Interviewer: The target is a Peptidase M15B domain-containing protein from Pseudomonadota.

Target sequence: MQIRSLHQALGIADDYNDRIGLPLQQEPERLVDAGPDMFDRPQQMTPSTMLAWQGMRDRAASDGITLLLVSAYRGAAYQADVIRRKLDGGRTLEDILRVNAAPGYSEHHTGRALDIATPGDPPLETTFELTAAFAWLSDNADEFGFVLSYPRDSVSAITYEPWHWCFRGD

Starting minibinder: DPDSRAAMKNFGKFTREEFLEYLVRMRDYYEARYQEALAKSAGPADLSPEGEEAHLTFLRLESLVDSVAEAWAEAAE

In silico complex, binder last:
């Protein structure tokens, strides 16, 4: 299995998924260009996720809330490359896996997960929970099929990520 | 951190280099917070919740800085 081979090459234990409780994620059948993120990097999403994202972003803007895209699709092979580079740079696997799911176990592999930011708050900080954007998402994201995947008190090894929202519609 | 928040409000007004510098500053801020917390503890397993959060935030920002820098270097070629 490709995921198992990626794990073995990175030194990730065979019982990773048993200990962590994260589901194996399915790669999408189709991705579309979602345009550049807030760092001018090209991003991809499933077609339905992109439509939902556009609708949510536009609704938020009409309510005076700016939602910015930090990242979207990341493939399992790309995730493995990221982890490899960090290992080669001297970061321990333990530290890497605290903030990066092992290849195959990131919701970003589905093309449905988004990391979201807003002007005035640095990306990927838990201070996002204090923003008007987070309050807006908490009240409205479900209308567009997005859920907060890693709330406080999550049962997974992934700590609280108020920026990480995943499209569950179809 | 007023400089970091001002940078985020003015995202379209900064050069790529200036924006990357702000991200690096944020990464280094959280590394310093983590090191302070670690120095006050008996070791990583004894970190305060604030020290643990600083460590996680440093690791996330390190990843973001590296990813953004790589993308912008490739675009410049």
């Amino acid at each position: 299995m490709q995921i198992r081979s990626l794990h073995q090459a990175l030194g990730i234990a065979d019982d990773y998924n048993d200990r962590i409780g994260l589901p194996l994620q399915q790669e999408p059948e189709r991705l579309v260009d979602a345009g550049p993120d807030m760092f001018d990097r090209p991003q991809q999403m499933t077609p339905s996720t992109m439509l939902a994202w556009q609708g949510m972003r536009d609704r938020a803007a009409s309510d005076g809330i700016t939602l910015l895209l930090v990242s979207a699709y990341r493939g399992a092979a790309y995730q493995a490359d990221v982890i490899r580079r960090k290992l080669d740079g001297g970061r321990t696997l333990e530290d890497i896996l605290r903030v990066n799911a092992a290849p195959g176990y990131s919701e970003h592999h589905t093309g449905r997960a988004l990391d979201i930011a807003t002007p005035g708050d640095p990306p990927l900080e838990t201070t996002f929970e204090l923003t008007a954007a987070f309050a807006w998402l908490s009240d409205n994201a479900d209308e567009f099929g997005f859920v907060l995947s890693y709330p406080r008190d999550s049962v997974s090894a992934i700590t609280y990520e108020p920026w990480h929202w995943c499209f569950r519609g179809d | 951190d007023p400089d970091s928040r001002a940078a985020m409000k003015n995202f379209g007004k900064f050069t790529r280099e200036e924006f990357l510098e702000y991200l690096v500053r944020m990464r280094d801020y959280y590394e310093a917070r983590y090191q302070e917390a670690l120095a006050k503890s008996a070791g990583p397993a004894d970190l305060s919740p604030e020290g643990e959060e600083a460590h996680l935030t440093f690791l996330r920002l390190e990843s973001l800085v590296d990813s953004v820098a790589e993308a912008w270097a490739e675009a410049a070629e």

Designer: All structures and binding outcomes here are computed predictions, not measurements.

Interviewer: The first trial is M8Y+F11Y, in the binder's first helix. What happens?

Designer: M8 rests against target G120 and P122, and F11 against target M38. The pair is predicted to be neutral. Neither tyrosine holds a steady contact, so the original contacts may contribute little. The starting sequence remains the working design.

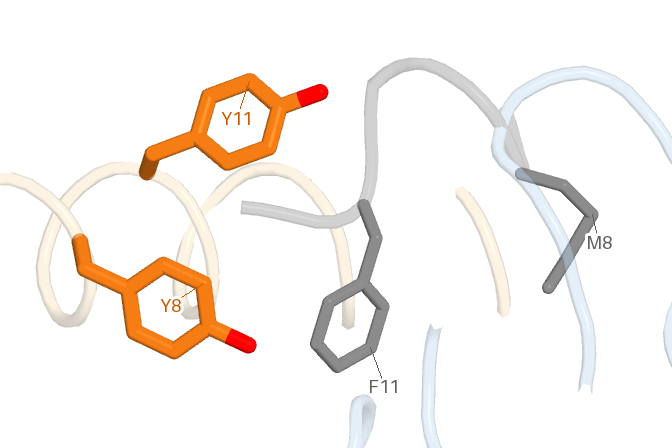
M8Y+F11Y, with the old binder overlaid on the new pose, old side chains gray and new ones orange; target residues, blue in close-ups, are too distant to appear here. These views use one predicted model apiece and draw its polar contacts as dashes; some don't hold up in repeat predictions, and the text doesn't count them.

Interviewer: What about W72Y, in helix 3?

Designer: W72 lies against target F39 and hydrogen-bonds to its backbone. The swap is expected to enhance affinity and joins the working design. Tyrosine keeps both interactions with a smaller ring, so the contacts don't explain the gain.

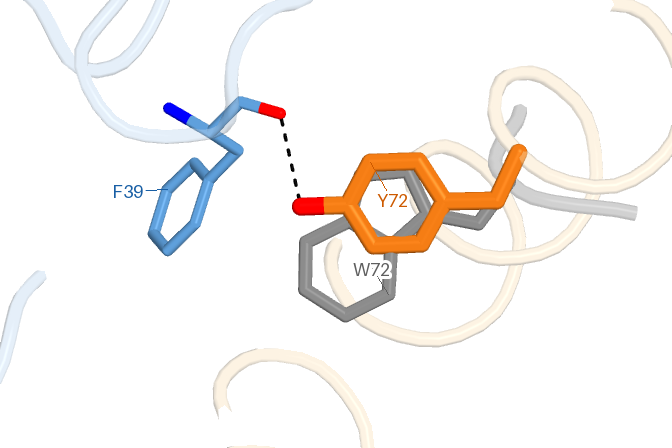
W72Y beside target F39.

Interviewer: And M8Y+Q35R?

Designer: M8 now touches target G120, D121 and P122, while Q35, in helix 2, has no steady partner. Predicted affinity is about unchanged, and neither swap is kept. Y8 additionally reaches target M38 and P123, and R35 stays unengaged. Covering more surface apparently isn't enough.

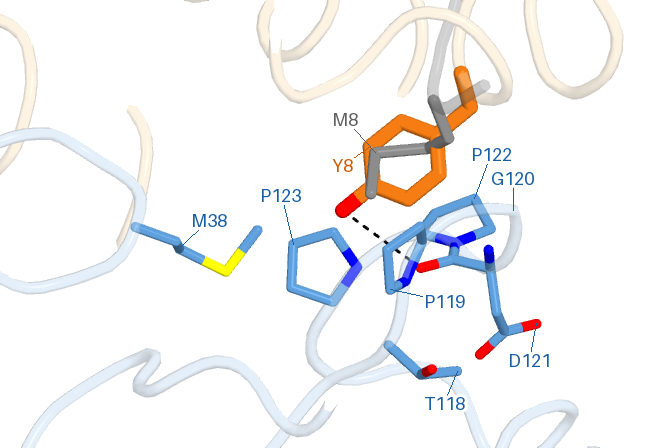
M8Y with target M38 and the loop from T118 to P123.

Interviewer: How does F19K+Y30H fare, in helix 2?

Designer: F19 leans on target F39, and Y30 touches and hydrogen-bonds to target E125. Together the swaps are predicted to be beneficial, and both carry forward. H30 preserves the tyrosine's interactions. K19 still meets target F39, adding a hydrogen bond to the target's M38 backbone and a salt bridge with its D40, which binder R16 gives up. Lysine's long stem and charged tip plausibly suit this mixed patch, though the trial doesn't separate the swaps.

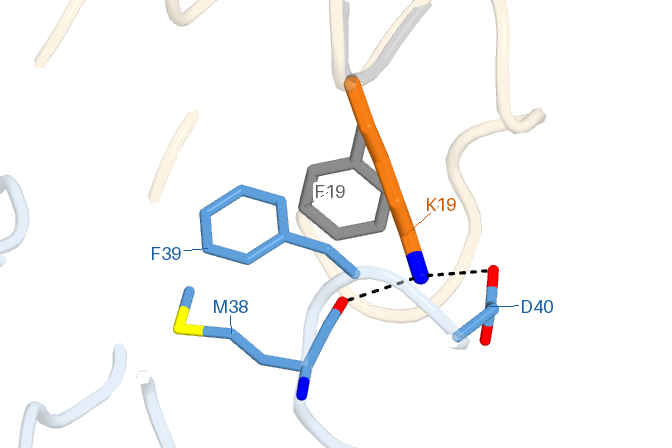
F19K with target M38, F39 and D40.

Interviewer: What does Y22F do?

Designer: Y22, in helix 2, only grazes target P122 and P123. Removing its hydroxyl is predicted to be harmless but offers no advantage, so tyrosine stays. Phenylalanine brushes the same prolines, suggesting the hydroxyl matters little.

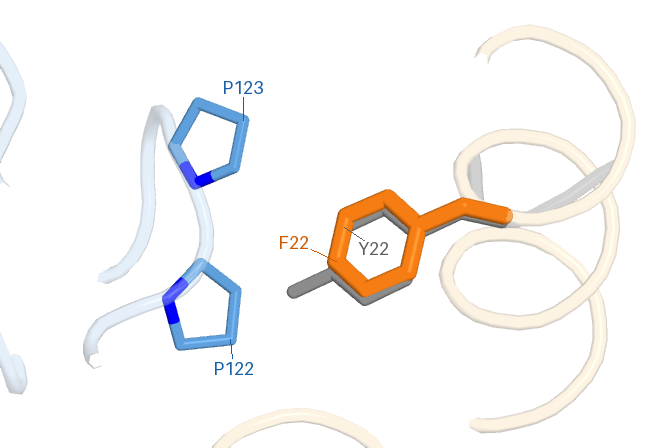
Y22F near target P122 and P123.

Interviewer: And next door, L23A?

Designer: L23 sits against target F39. The prediction is neutral, and leucine remains. Alanine still reaches that ring, so a large side chain seems unnecessary here.

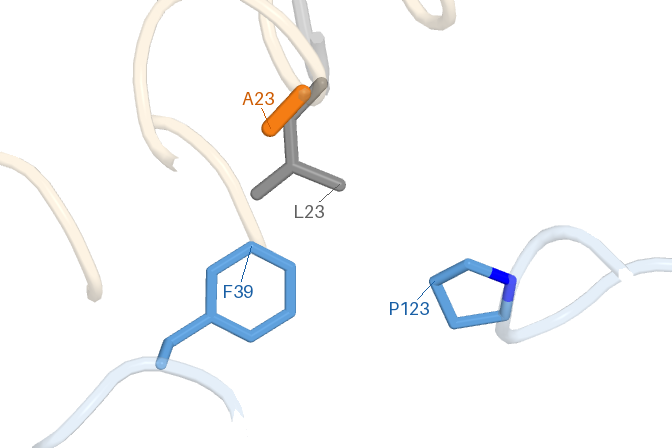
L23A with target F39 and P123.

Interviewer: What comes of R16N, earlier in that helix?

Designer: R16 now has only a glancing contact with target D40. No real change in affinity is expected, so the swap is set aside. Asparagine skims target F39 and D40. With binder K19 supplying the salt bridge, arginine's charge is probably dispensable.

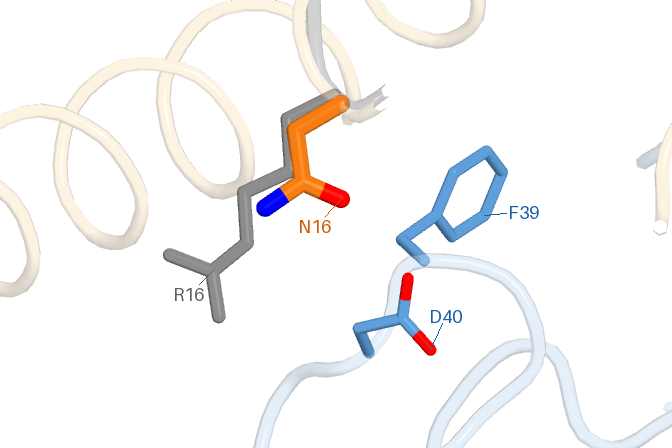
R16N near target F39 and D40.

Interviewer: How about L56E, in helix 3?

Designer: L56 lies along target R98. Glutamate is predicted to be neutral and isn't adopted. It forms a salt bridge with that arginine and touches target V99, but hydrogen bonds from binder H55 to target R98 and binder R60 to target T159 disappear. Gains and losses may cancel.

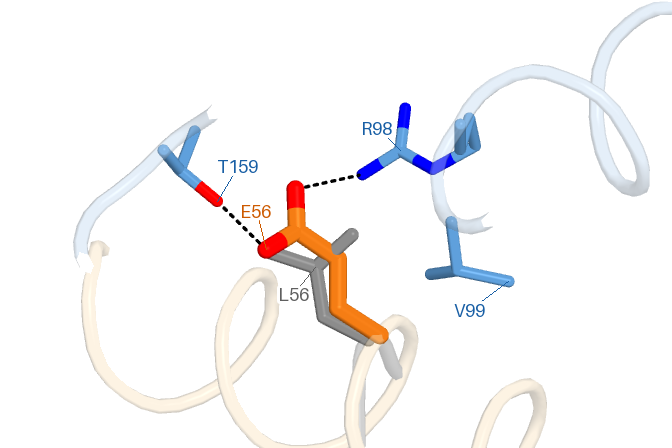
L56E with target R98, V99 and T159.

Interviewer: What happens with R5W+S63H?

Designer: R5, in helix 1, lightly brushes target G120 and P122, while S63, in helix 3, hydrogen-bonds to target K86. The pair is expected to leave affinity much the same, and the working design stands. W5 only skims target G120, and H63 rests against the lysine without the hydrogen bond. The added bulk seems to find little to grip.

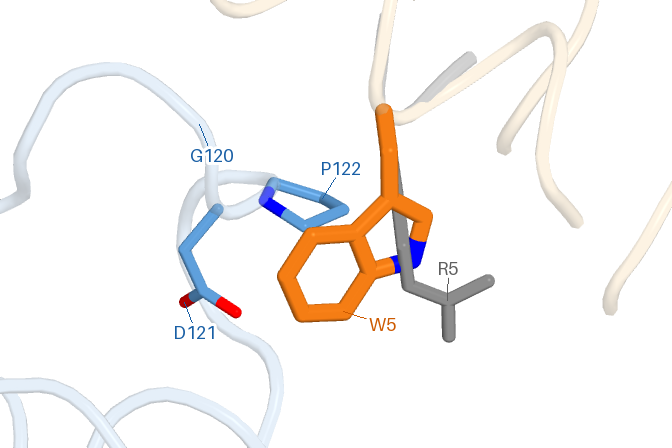
R5W near target G120, D121 and P122.

Interviewer: And K9S, in helix 1?

Designer: K9 just reaches target P119 and G120. Serine is predicted to be harmless, with no gain, and isn't kept. It has only a faint contact with that glycine, so this position looks peripheral.

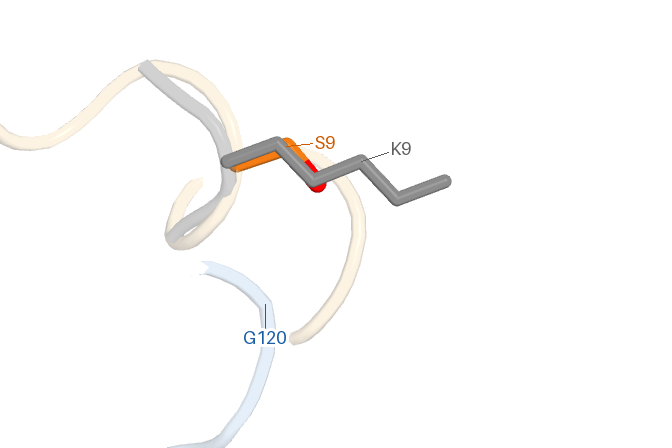
K9S near target G120.

Interviewer: What about S4G?

Designer: S4 sits in the loop before helix 1, without a steady target contact. Glycine is predicted to be helpful and enters the working design. It grazes target P122, while binder M8 trades target P119 for P123. Glycine's backbone freedom may let the helix settle differently, though its own contact hardly explains the result.

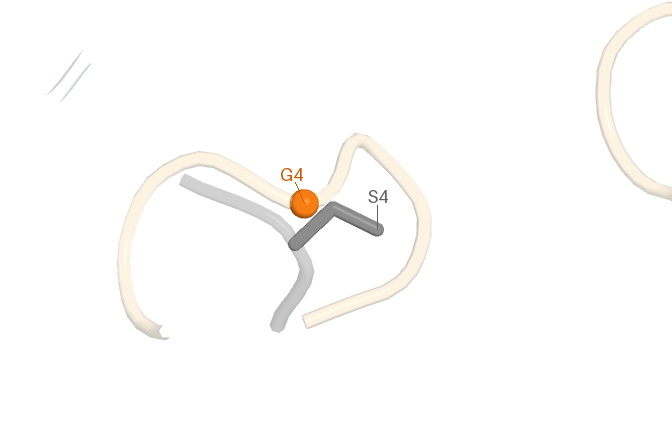
S4G, with no target residue close enough to draw.

Interviewer: How does F58Y+R60K turn out, in helix 3?

Designer: F58 rests on target R91. R60 lies against target V99, L124 and W163 and hydrogen-bonds to target T159. The combination is predicted to be neutral, so neither is retained. Y58 hydrogen-bonds to target R91, while K60 keeps only target V99 and W163. Lysine's long stem may suffice, or the tyrosine may offset a loss.

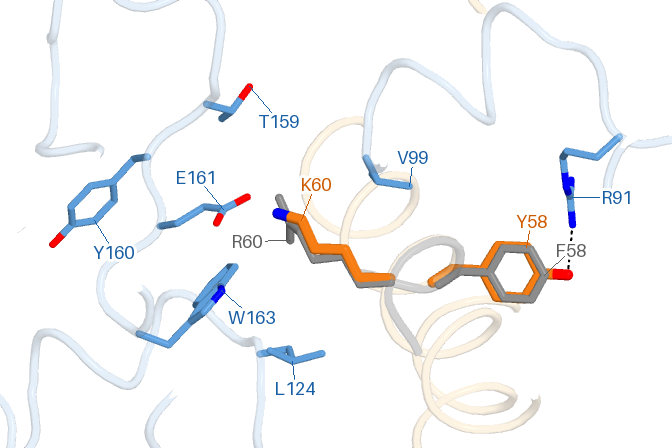
F58Y+R60K with target residues including R91, V99, L124, T159 and W163.

Interviewer: And L59V+R60V?

Designer: L59 touches target D95 and V99, and R60 has the contacts just described. These swaps are expected to reduce affinity and are dropped. V59 retains only target V99, and V60 only target L124. Valine is probably too short to span this surface, and its branching suits helices less well, but either swap could be responsible.

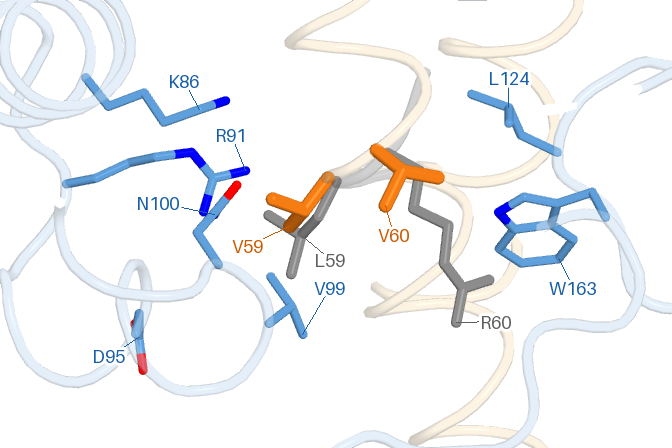
L59V+R60V with target residues including D95, V99, L124 and W163.

Interviewer: What does M8Y+V68I give?

Designer: M8 now contacts target M38, G120, D121 and P123, with a backbone-to-backbone hydrogen bond to that glycine. V68, in helix 3, nestles against target F39 and R41. The pair is predicted to be deleterious and is left out. Y8 adds target P119 and P122 but loses the hydrogen bond, while I68 keeps valine's partners. M8Y appeared in neutral pairs earlier, so isoleucine may crowd its site, or tyrosine may fit less well in this working design. Neither effect is isolated.

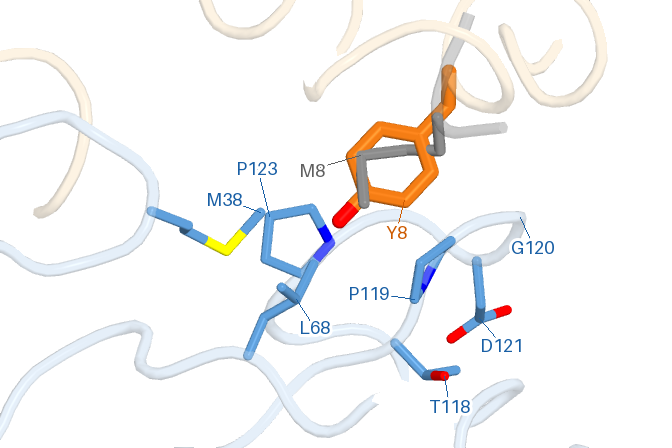
M8Y with target residues including M38, P119, G120, D121 and P123.

Interviewer: How about K19L?

Designer: K19 engages the target's M38 backbone, F39 ring and D40 charge. Leucine is predicted to be harmful, so lysine stays. L19 keeps only the ring contact, although binder R16 regains its salt bridge with target D40. This suggests that lysine's polar tip adds something hydrophobic contact alone cannot, consistent with the earlier replacement of phenylalanine.

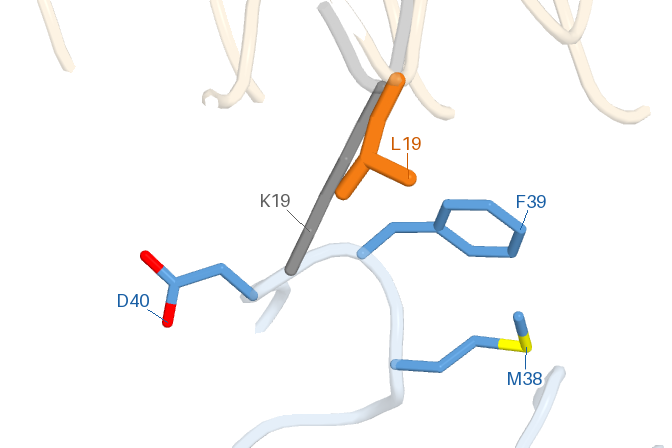
K19L with target M38, F39 and D40.

Interviewer: Which design ranks highest overall?

Designer: The one carrying S4G+F19K+Y30H+W72Y. It is predicted to bind far better than the start, and its interface is modelled with confidence.

Final sequence: DPDGRAAMKNFGKFTREEKLEYLVRMRDYHEARYQEALAKSAGPADLSPEGEEAHLTFLRLESLVDSVAEAYAEAAE

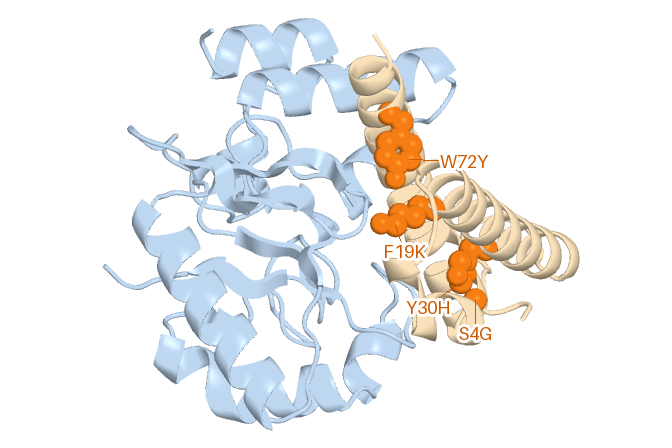
The final complex, with the target pale blue, the binder pale orange and side chains that differ from the start as orange spheres.

Interviewer: What does this target want from a binder?

Designer: The predictions favor combining nonpolar contact with polar bonds around the target's M38, F39 and D40 loop: lysine at binder position 19 and tyrosine at 72, with M8 and V68 retained. They also favor glycine at binder position 4. Histidine at 30 suits target E125, though its separate contribution is unknown.

Along helix 3, they favor leucine at 59 and a long, positively charged side chain at 60, reaching target V99 and W163. Binder positions 9, 16, 22, 23 and 56 tolerate the swaps tried without predicted benefit. The changes to avoid, on these predictions, are a purely hydrophobic residue at 19, shortening 59 and 60 together, and enlarging 8 and 68 together.